Mutating a minibinder against a GNAT family acetyltransferase

The target is a GNAT family acetyltransferase from Bacillota.

Target sequence: MIDITRLSSHYITRFLDESDVDKILEVCQQNTLFYEYTEARPTSEQIQDDMKLTPLGIDLSAKHFFGFFADQDLVAVMDLIDGYPKPEIAYIGFFMVNQAYQGKQIGTTIIDEVVAYLRTIGKTVVRLAIDKGNPQSTHFWKKNGFEIISEADVNGWTKLVAERLLASR

Starting binder: RRERARELAERIERKTGVKAEVSDDDEVLVTVTQETASGRYVIEVYETPRGLEVKVVSDRPSHRKAGFLLAELLQ

Modelled complex:
Amino acid sequence: MIDITRLSSHYITRFLDESDVDKILEVCQQNTLFYEYTEARPTSEQIQDDMKLTPLGIDLSAKHFFGFFADQDLVAVMDLIDGYPKPEIAYIGFFMVNQAYQGKQIGTTIIDEVVAYLRTIGKTVVRLAIDKGNPQSTHFWKKNGFEIISEADVNGWTKLVAERLLASR
Amino acid sequence: RRERARELAERIERKTGVKAEVSDDDEVLVTVTQETASGRYVIEVYETPRGLEVKVVSDRPSHRKAGFLLAELLQ
Repeated sequence: MIDITRLSSHYITRFLDESDVDKILEVCQQNTLFYEYTEARPTSEQIQDDMKLTPLGIDLSAKHFFGFFADQDLVAVMDLIDGYPKPEIAYIGFFMVNQAYQGKQIGTTIIDEVVAYLRTIGKTVVRLAIDKGNPQSTHFWKKNGFEIISEADVNGWTKLVAERLLASR
Repeated sequence: RRERARELAERIERKTGVKAEVSDDDEVLVTVTQETASGRYVIEVYETPRGLEVKVVSDRPSHRKAGFLLAELLQ
């Protein structure tokens, strides 16, 4: 069971809901490069949909859609799914750092602490997808210990599946 | 072809717990129908020379993300 309050020593974490959509939208809209490589749109409807989206057969209780906060500022948004596609894997469905907080290794710090916590609860792998051709996300995830293991295509869009192994826990 | 479609439907159900239907279509092997608060959509799984591909029949991009998660699982 993931306890989101243990995911960060630097930021306050809390679940995001419909009352946070405008804050999330603001963060998403500032990251124009991300949206150049995906069919997703930074709209209120897309965010509301993403808050409830789970992989096939995964209960909503396994999904953790939350924010990292510094006071009232939304520093980053994360969608973290417990046990997909296997119980020992945590899946990052979405991760975006507020542009005002980029360039200070904040994203790396967040990922390192999330991974450290996930290891303590018995996860052995973190998995995610990178939009093929996006140089910023490809660089970020590779720098943070993720390796590309495969590709998948949907409706003409290619995503790279990447994993970070936690095996030396 | 029918054997491959049945095997794929069984594999999807085994991996996800969600029922997949064998398709009568010439190109589509199996379909998965989902009904959610954001609407109904259909995920179609095809066989191509490069392997399995997924197409999502929906107006909403979020439904396509569900299709991608399935495509990722099936590789």

All structures here are predicted, and every binding outcome is computed from them rather than measured.

The first variant, T16W, V32L and R64Y, is expected to reduce affinity relative to the starting design, which remains the template. Binder Tyr64 still lies against the target's Glu39 and Asn155 but loses arginine's salt bridge to Glu39. Trp16 only grazes the target's Leu56, where threonine sat snugly, and Leu32 is as peripheral as valine was.

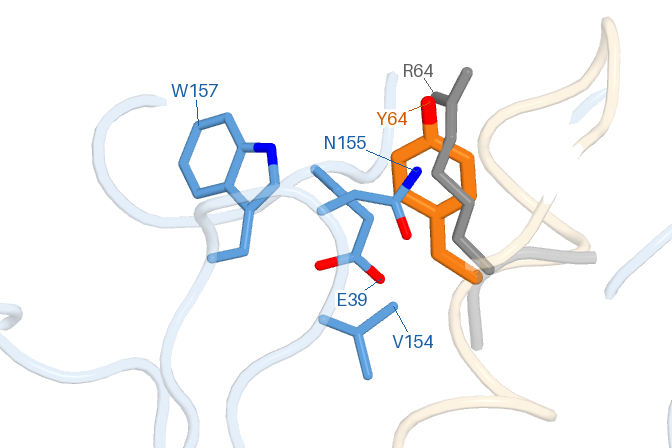
R64Y near target Glu39 and Asn155, with the old side chain gray, the new one orange and target residues blue. Only one of the repeated predictions is pictured each time, with dashes for its possible hydrogen bonds; some don't hold up in repeat predictions, and the text doesn't count them.

With S38L and S62A, predicted binding is essentially unchanged, and the template stays. Leu38, in a binder loop, gains contact with the target's Asp49, Lys52 and Leu53, while Ala62 gives up a hydrogen bond to Asp49. The effects may cancel, or both may be small.

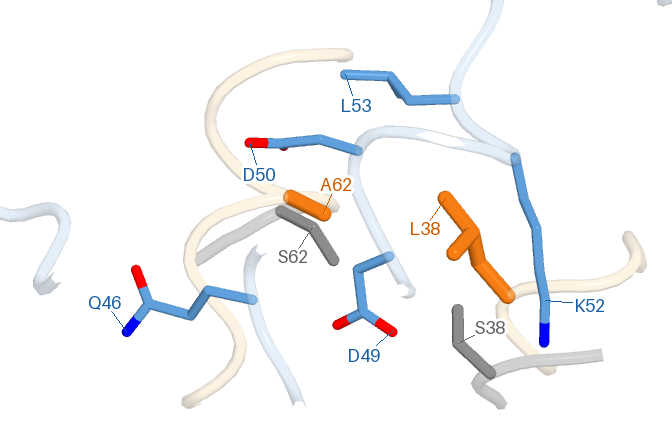
S62A and S38L beside target Asp49, Lys52 and Leu53.

T16I with P61F gives weaker predicted binding. Ile16 keeps threonine's contact with target Leu56, and Phe61 rests against the target's Glu39, Ala40 and Gln46, which proline only brushed. Binder Arg64 loses contact with target Asn155, but otherwise the contacts offer little explanation.

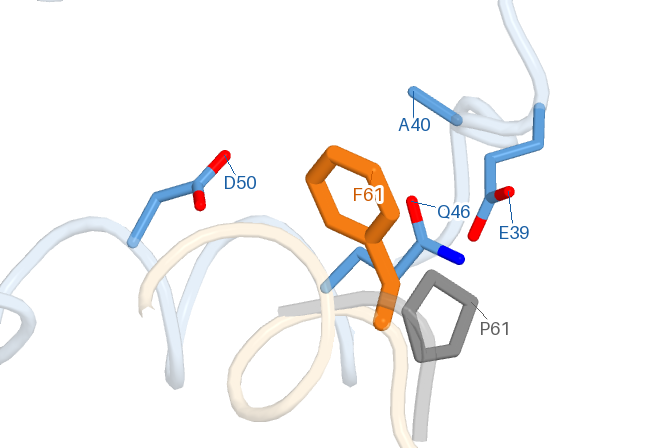
P61F with target Glu39, Ala40 and Gln46.

Pairing T16F with S38N is expected to reduce affinity. Phe16 reaches the target's Tyr84 as well as Leu56, and Asn38 hydrogen-bonds to its Asp49, gains that do not explain the result. Each variant enlarging Thr16 has fared worse, though always with other mutations present.

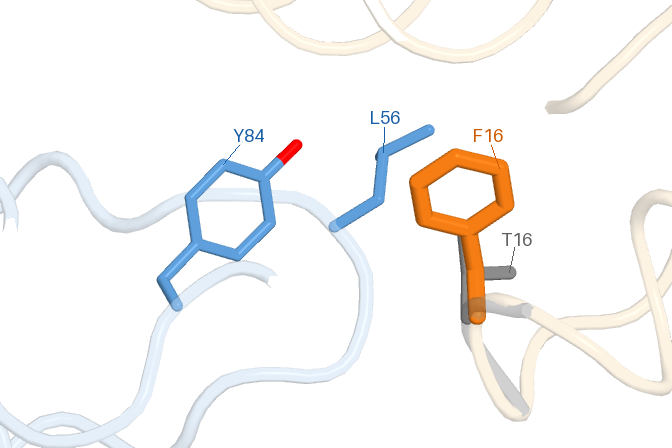
T16F beside target Leu56 and Tyr84.

For R60E, S62R and F68L, predicted binding is much weaker. The binder cannot be placed reliably, so only the old contacts are informative. In the template, Arg60 forms a salt bridge and Ser62 a hydrogen bond with target Asp49, while Phe68 covers the target's Ala129, Ala152, Val154 and Lys159. A glutamate near Asp49 could be repelled, but no single mutation can be blamed.

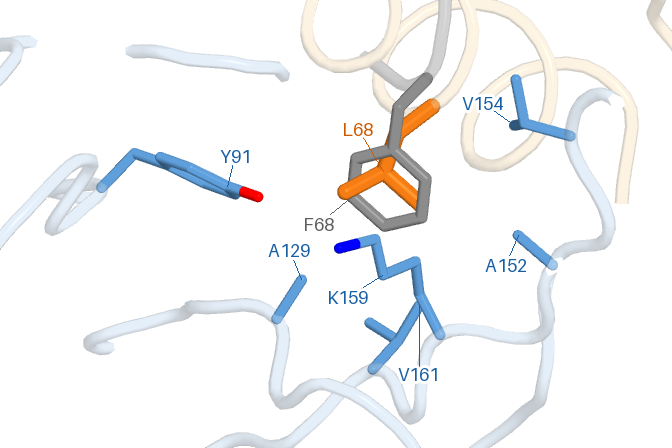
F68L among target Ala129, Ala152, Val154 and Lys159.

R50K with R64I is expected to enhance affinity greatly, and this variant becomes the template. Binder position 50 makes no consistent target contact before or after. Ile64, on the binder's second helix, stays against the target's Glu39 and Asn155 without the salt bridge. A compact hydrophobic side chain may suit this spot better than a long charged one, although the mutations are not tested separately.

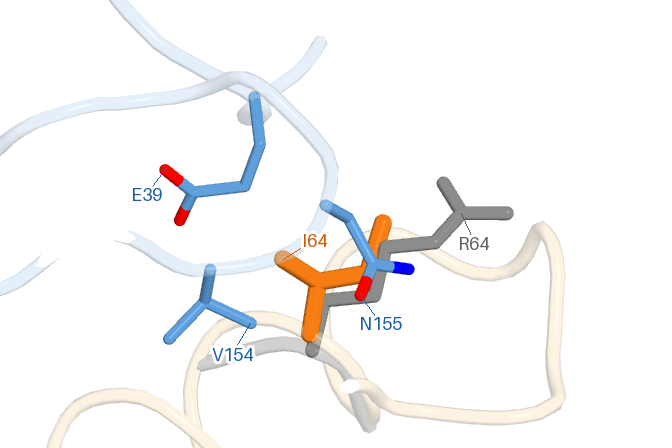
R64I beside target Glu39, Val154 and Asn155.

F68V and E72V leave predicted binding about the same and are not kept. Val68 retains the target's Val154 and Lys159 from phenylalanine's broader footprint. Val72 still meets the target's Tyr91 and Val161 but cannot hydrogen-bond to the tyrosine. A new backbone hydrogen bond between binder Val54 and target Asp153 may compensate.

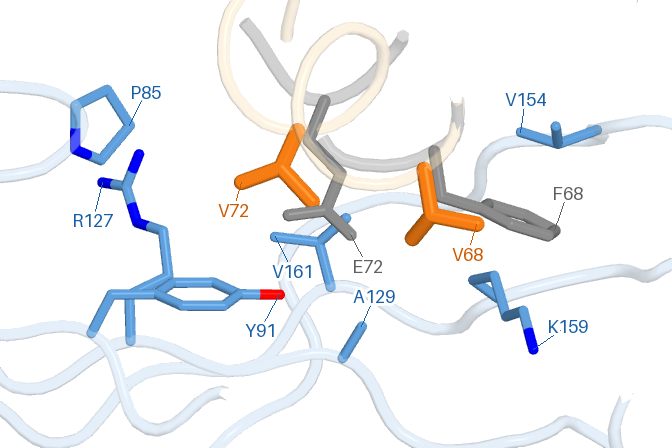
F68V and E72V with target Tyr91, Val154, Lys159 and Val161.

When F68V comes with I64P instead, predicted binding is far weaker. Pro64 only skims the surface around target Glu39 and loses Asn155, and binder Ser62 loses its hydrogen bond to target Asp49. Val68 makes the same contacts as in the previous variant, so suspicion falls on proline, which lacks a backbone NH and may distort the helix.

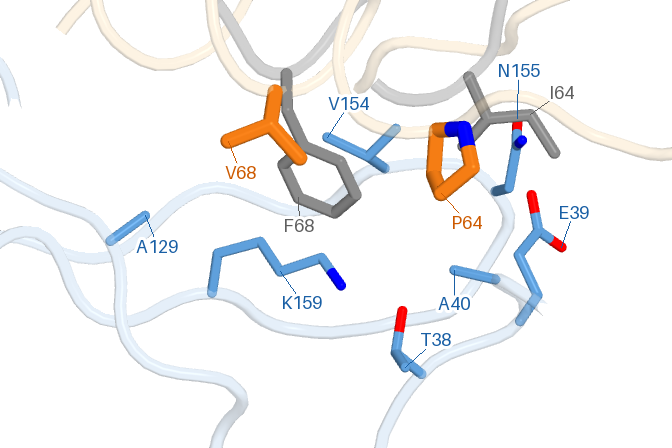
F68V and I64P near target Glu39, Val154, Asn155 and Lys159.

The combination T48R, L69W and A71L is expected to enhance affinity, and all three carry forward. On the second helix, Leu69 touched the target's Pro55 and Tyr91. Tryptophan adds Leu53, Thr54, Ile81 and Tyr84 while preserving the backbone hydrogen bond to Tyr84, so its broad ring plausibly fills this largely hydrophobic pocket better. Leu71 also settles against target Ala152, which alanine scarcely reached, whereas Arg48 makes no lasting contact.

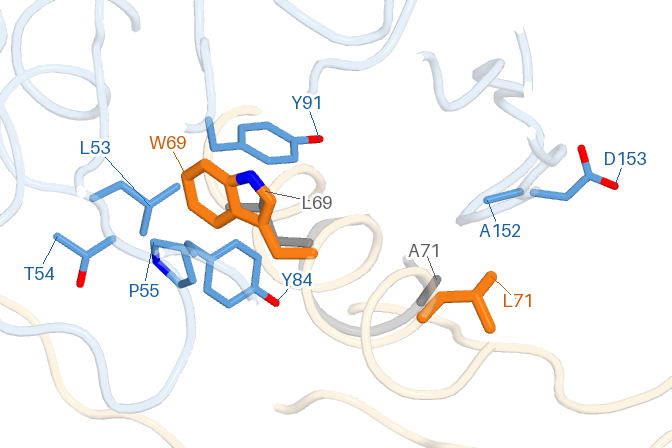
L69W and A71L with target Leu53, Pro55, Tyr84, Tyr91 and Ala152.

I43E, I64L and A66V make predicted binding much weaker. The binder shifts: Leu64 leaves the target's Glu39, Val154 and Asn155 for the region around Leu53 and Ile81, and Val66 meets target Pro55. Glu43 largely loses isoleucine's contact with target Leu56, a poor partner for a carboxylate. Which mutation drives the shift is unclear.

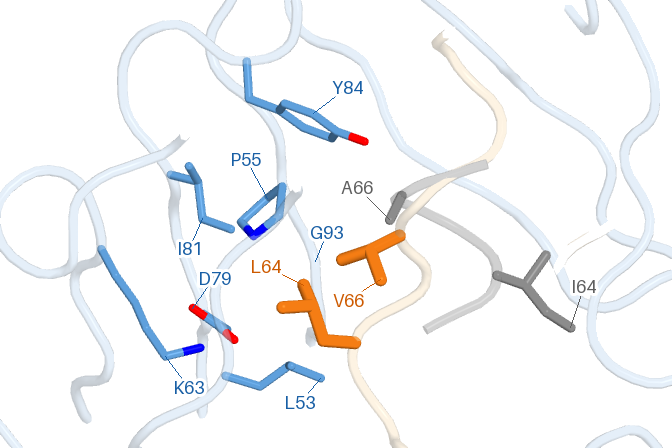
I64L and A66V near target Leu53, Pro55 and Ile81, with the old binder laid onto the new pose.

With V54A and F68L, predicted binding is stronger, giving a new template. On the binder's third strand, position 54 trades side-chain contact with target Val154 for backbone hydrogen bonds to Asp153 and Asn155, perhaps because alanine lets the main chains approach. Leu68 takes a smaller footprint on the target's Ala129 and Lys159, and binder Lys65 gains a salt bridge to target Asp50. F68L is thus acceptable here, despite its earlier showing alongside R60E and S62R.

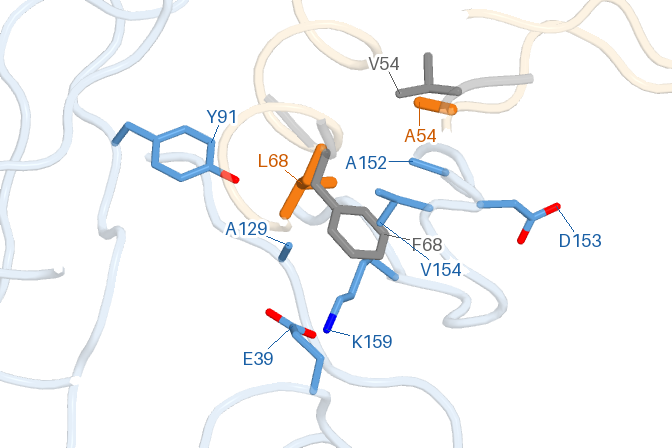
F68L and V54A with target Ala129, Asp153, Val154 and Lys159.

Introducing I64N, L70Y and E72H is expected to reduce affinity sharply. Asn64 hydrogen-bonds to target Asn155 but gives up isoleucine's hydrophobic contact with Val154. His72 keeps the hydrogen bond to target Tyr91 but loses glutamate's salt bridge to Arg127. Tyr70 lies against target Leu56 as leucine did, so the losses at 64 and 72 seem the likelier causes.

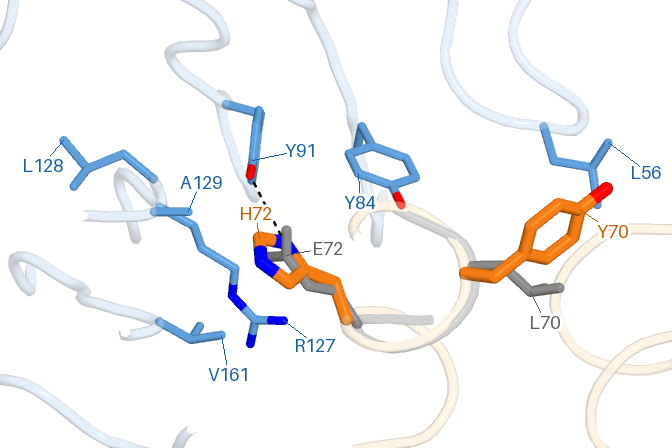
E72H and L70Y near target Leu56, Tyr91 and Arg127.

Predicted binding weakens with K55S and W69M. Binder position 55 stays marginal to the interface. Met69 holds the target's Leu53 and Pro55 but no longer lies against Thr54, Ile81, Tyr84 or Tyr91, suggesting that a slender chain cannot replace the indole's surface.

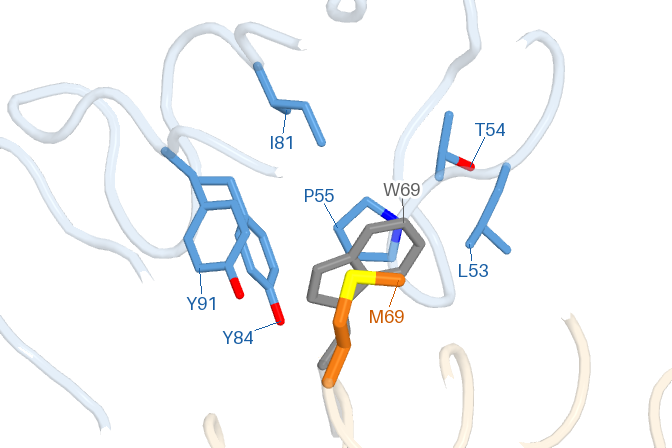
W69M among target Leu53, Pro55, Ile81, Tyr84 and Tyr91.

K55Q, S62L and L68Y together are expected to reduce affinity greatly. The binder moves, putting Tyr68 in the pocket that Trp69 occupied and pulling Ile64 off the target's Glu39, Val154 and Asn155. Leu62 loses serine's hydrogen bond to target Asp49, while Gln55 stays peripheral. Tyrosine's extensive new contacts apparently do not repay the loss of the old arrangement.

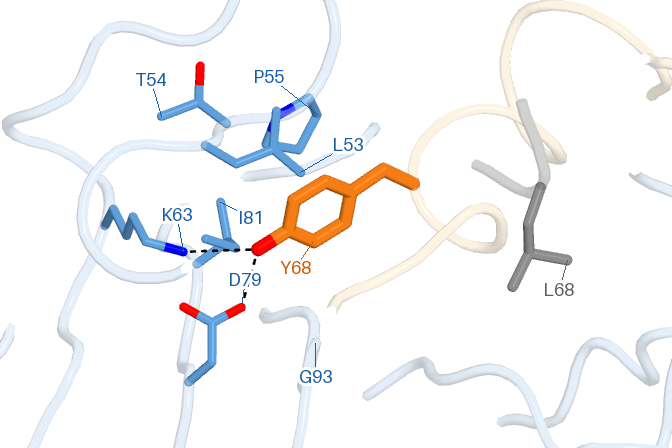
L68Y near target Leu53, Lys63, Asp79 and Ile81, with the old binder laid onto the new pose.

S38K with W69L yields weaker predicted binding. Lys38 gains a salt bridge to target Asp49, but Leu69 falls short of the target's Leu53, Thr54 and Ile81, and binder Lys65 and Glu72 lose their salt bridges. As with methionine, an underfilled pocket is a reasonable reading.

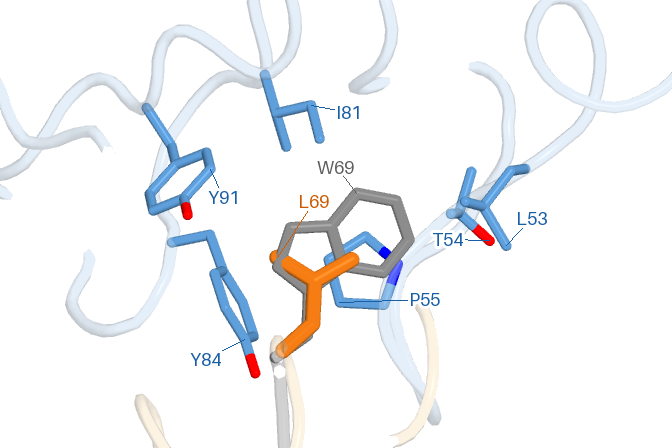
W69L among target Leu53, Thr54, Ile81 and Tyr91.

The variant K50R, V56A and H63E is expected to reduce affinity. Arg50 gains salt bridges to the target's Glu151 and Asp153, and Ala56 keeps the backbone hydrogen bond to its Asn155. Glu63 loses histidine's faint contact with target Leu53, and binder Arg60 no longer rests against the target's Glu45 and Asp49. Added negative charge near that acidic helix may be unfavorable, but the contacts do not settle it.

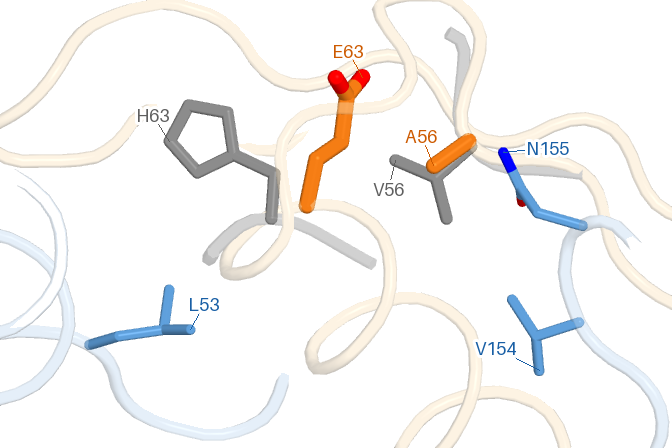
V56A and H63E with target Leu53, Val154 and Asn155.

The best design overall carries T48R, R50K, V54A, R64I, F68L, L69W and A71L. Its interface is modelled with confidence, and its predicted binding is much stronger than that of the starting design.

Final binder: RRERARELAERIERKTGVKAEVSDDDEVLVTVTQETASGRYVIEVYERPKGLEAKVVSDRPSHIKAGLWLLELLQ

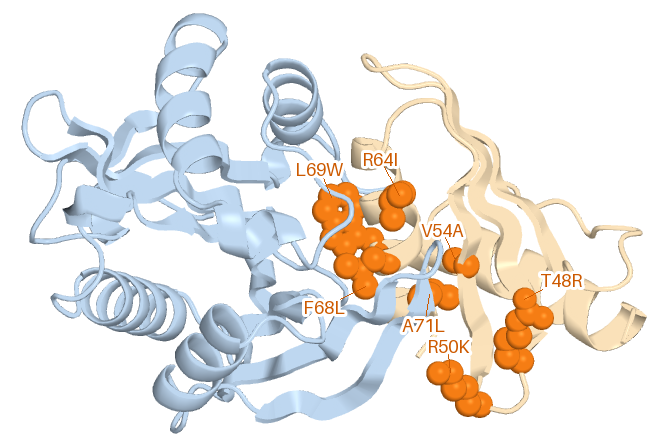
The final complex, with the target pale blue, the binder pale orange and side chains that differ from the start as orange spheres.

For this target, the predictions favor a binder whose second helix offers tryptophan at 69 to the pocket lined by the target's Leu53, Pro55, Ile81, Tyr84 and Tyr91, and isoleucine at 64 to its Glu39, Val154 and Asn155. Leucines at binder positions 68 and 71 suit the target's strands, and a small residue at 54 accompanies backbone pairing with its Asp153 and Asn155. Around this core, the favored design sets Arg60, Ser62 and Lys65 against the target's acidic Glu45, Asp49 and Asp50, and Glu72 against its Tyr91 and Arg127, though variants with Ala62 or Val72 hold level on earlier templates.

The predictions disfavor variants that shrink binder residue 69, replace Ile64, enlarge 16 or 62, put tyrosine at 68, or introduce glutamate at 43, 60 or 63. Because the mutations come in groups, each of these preferences remains an inference.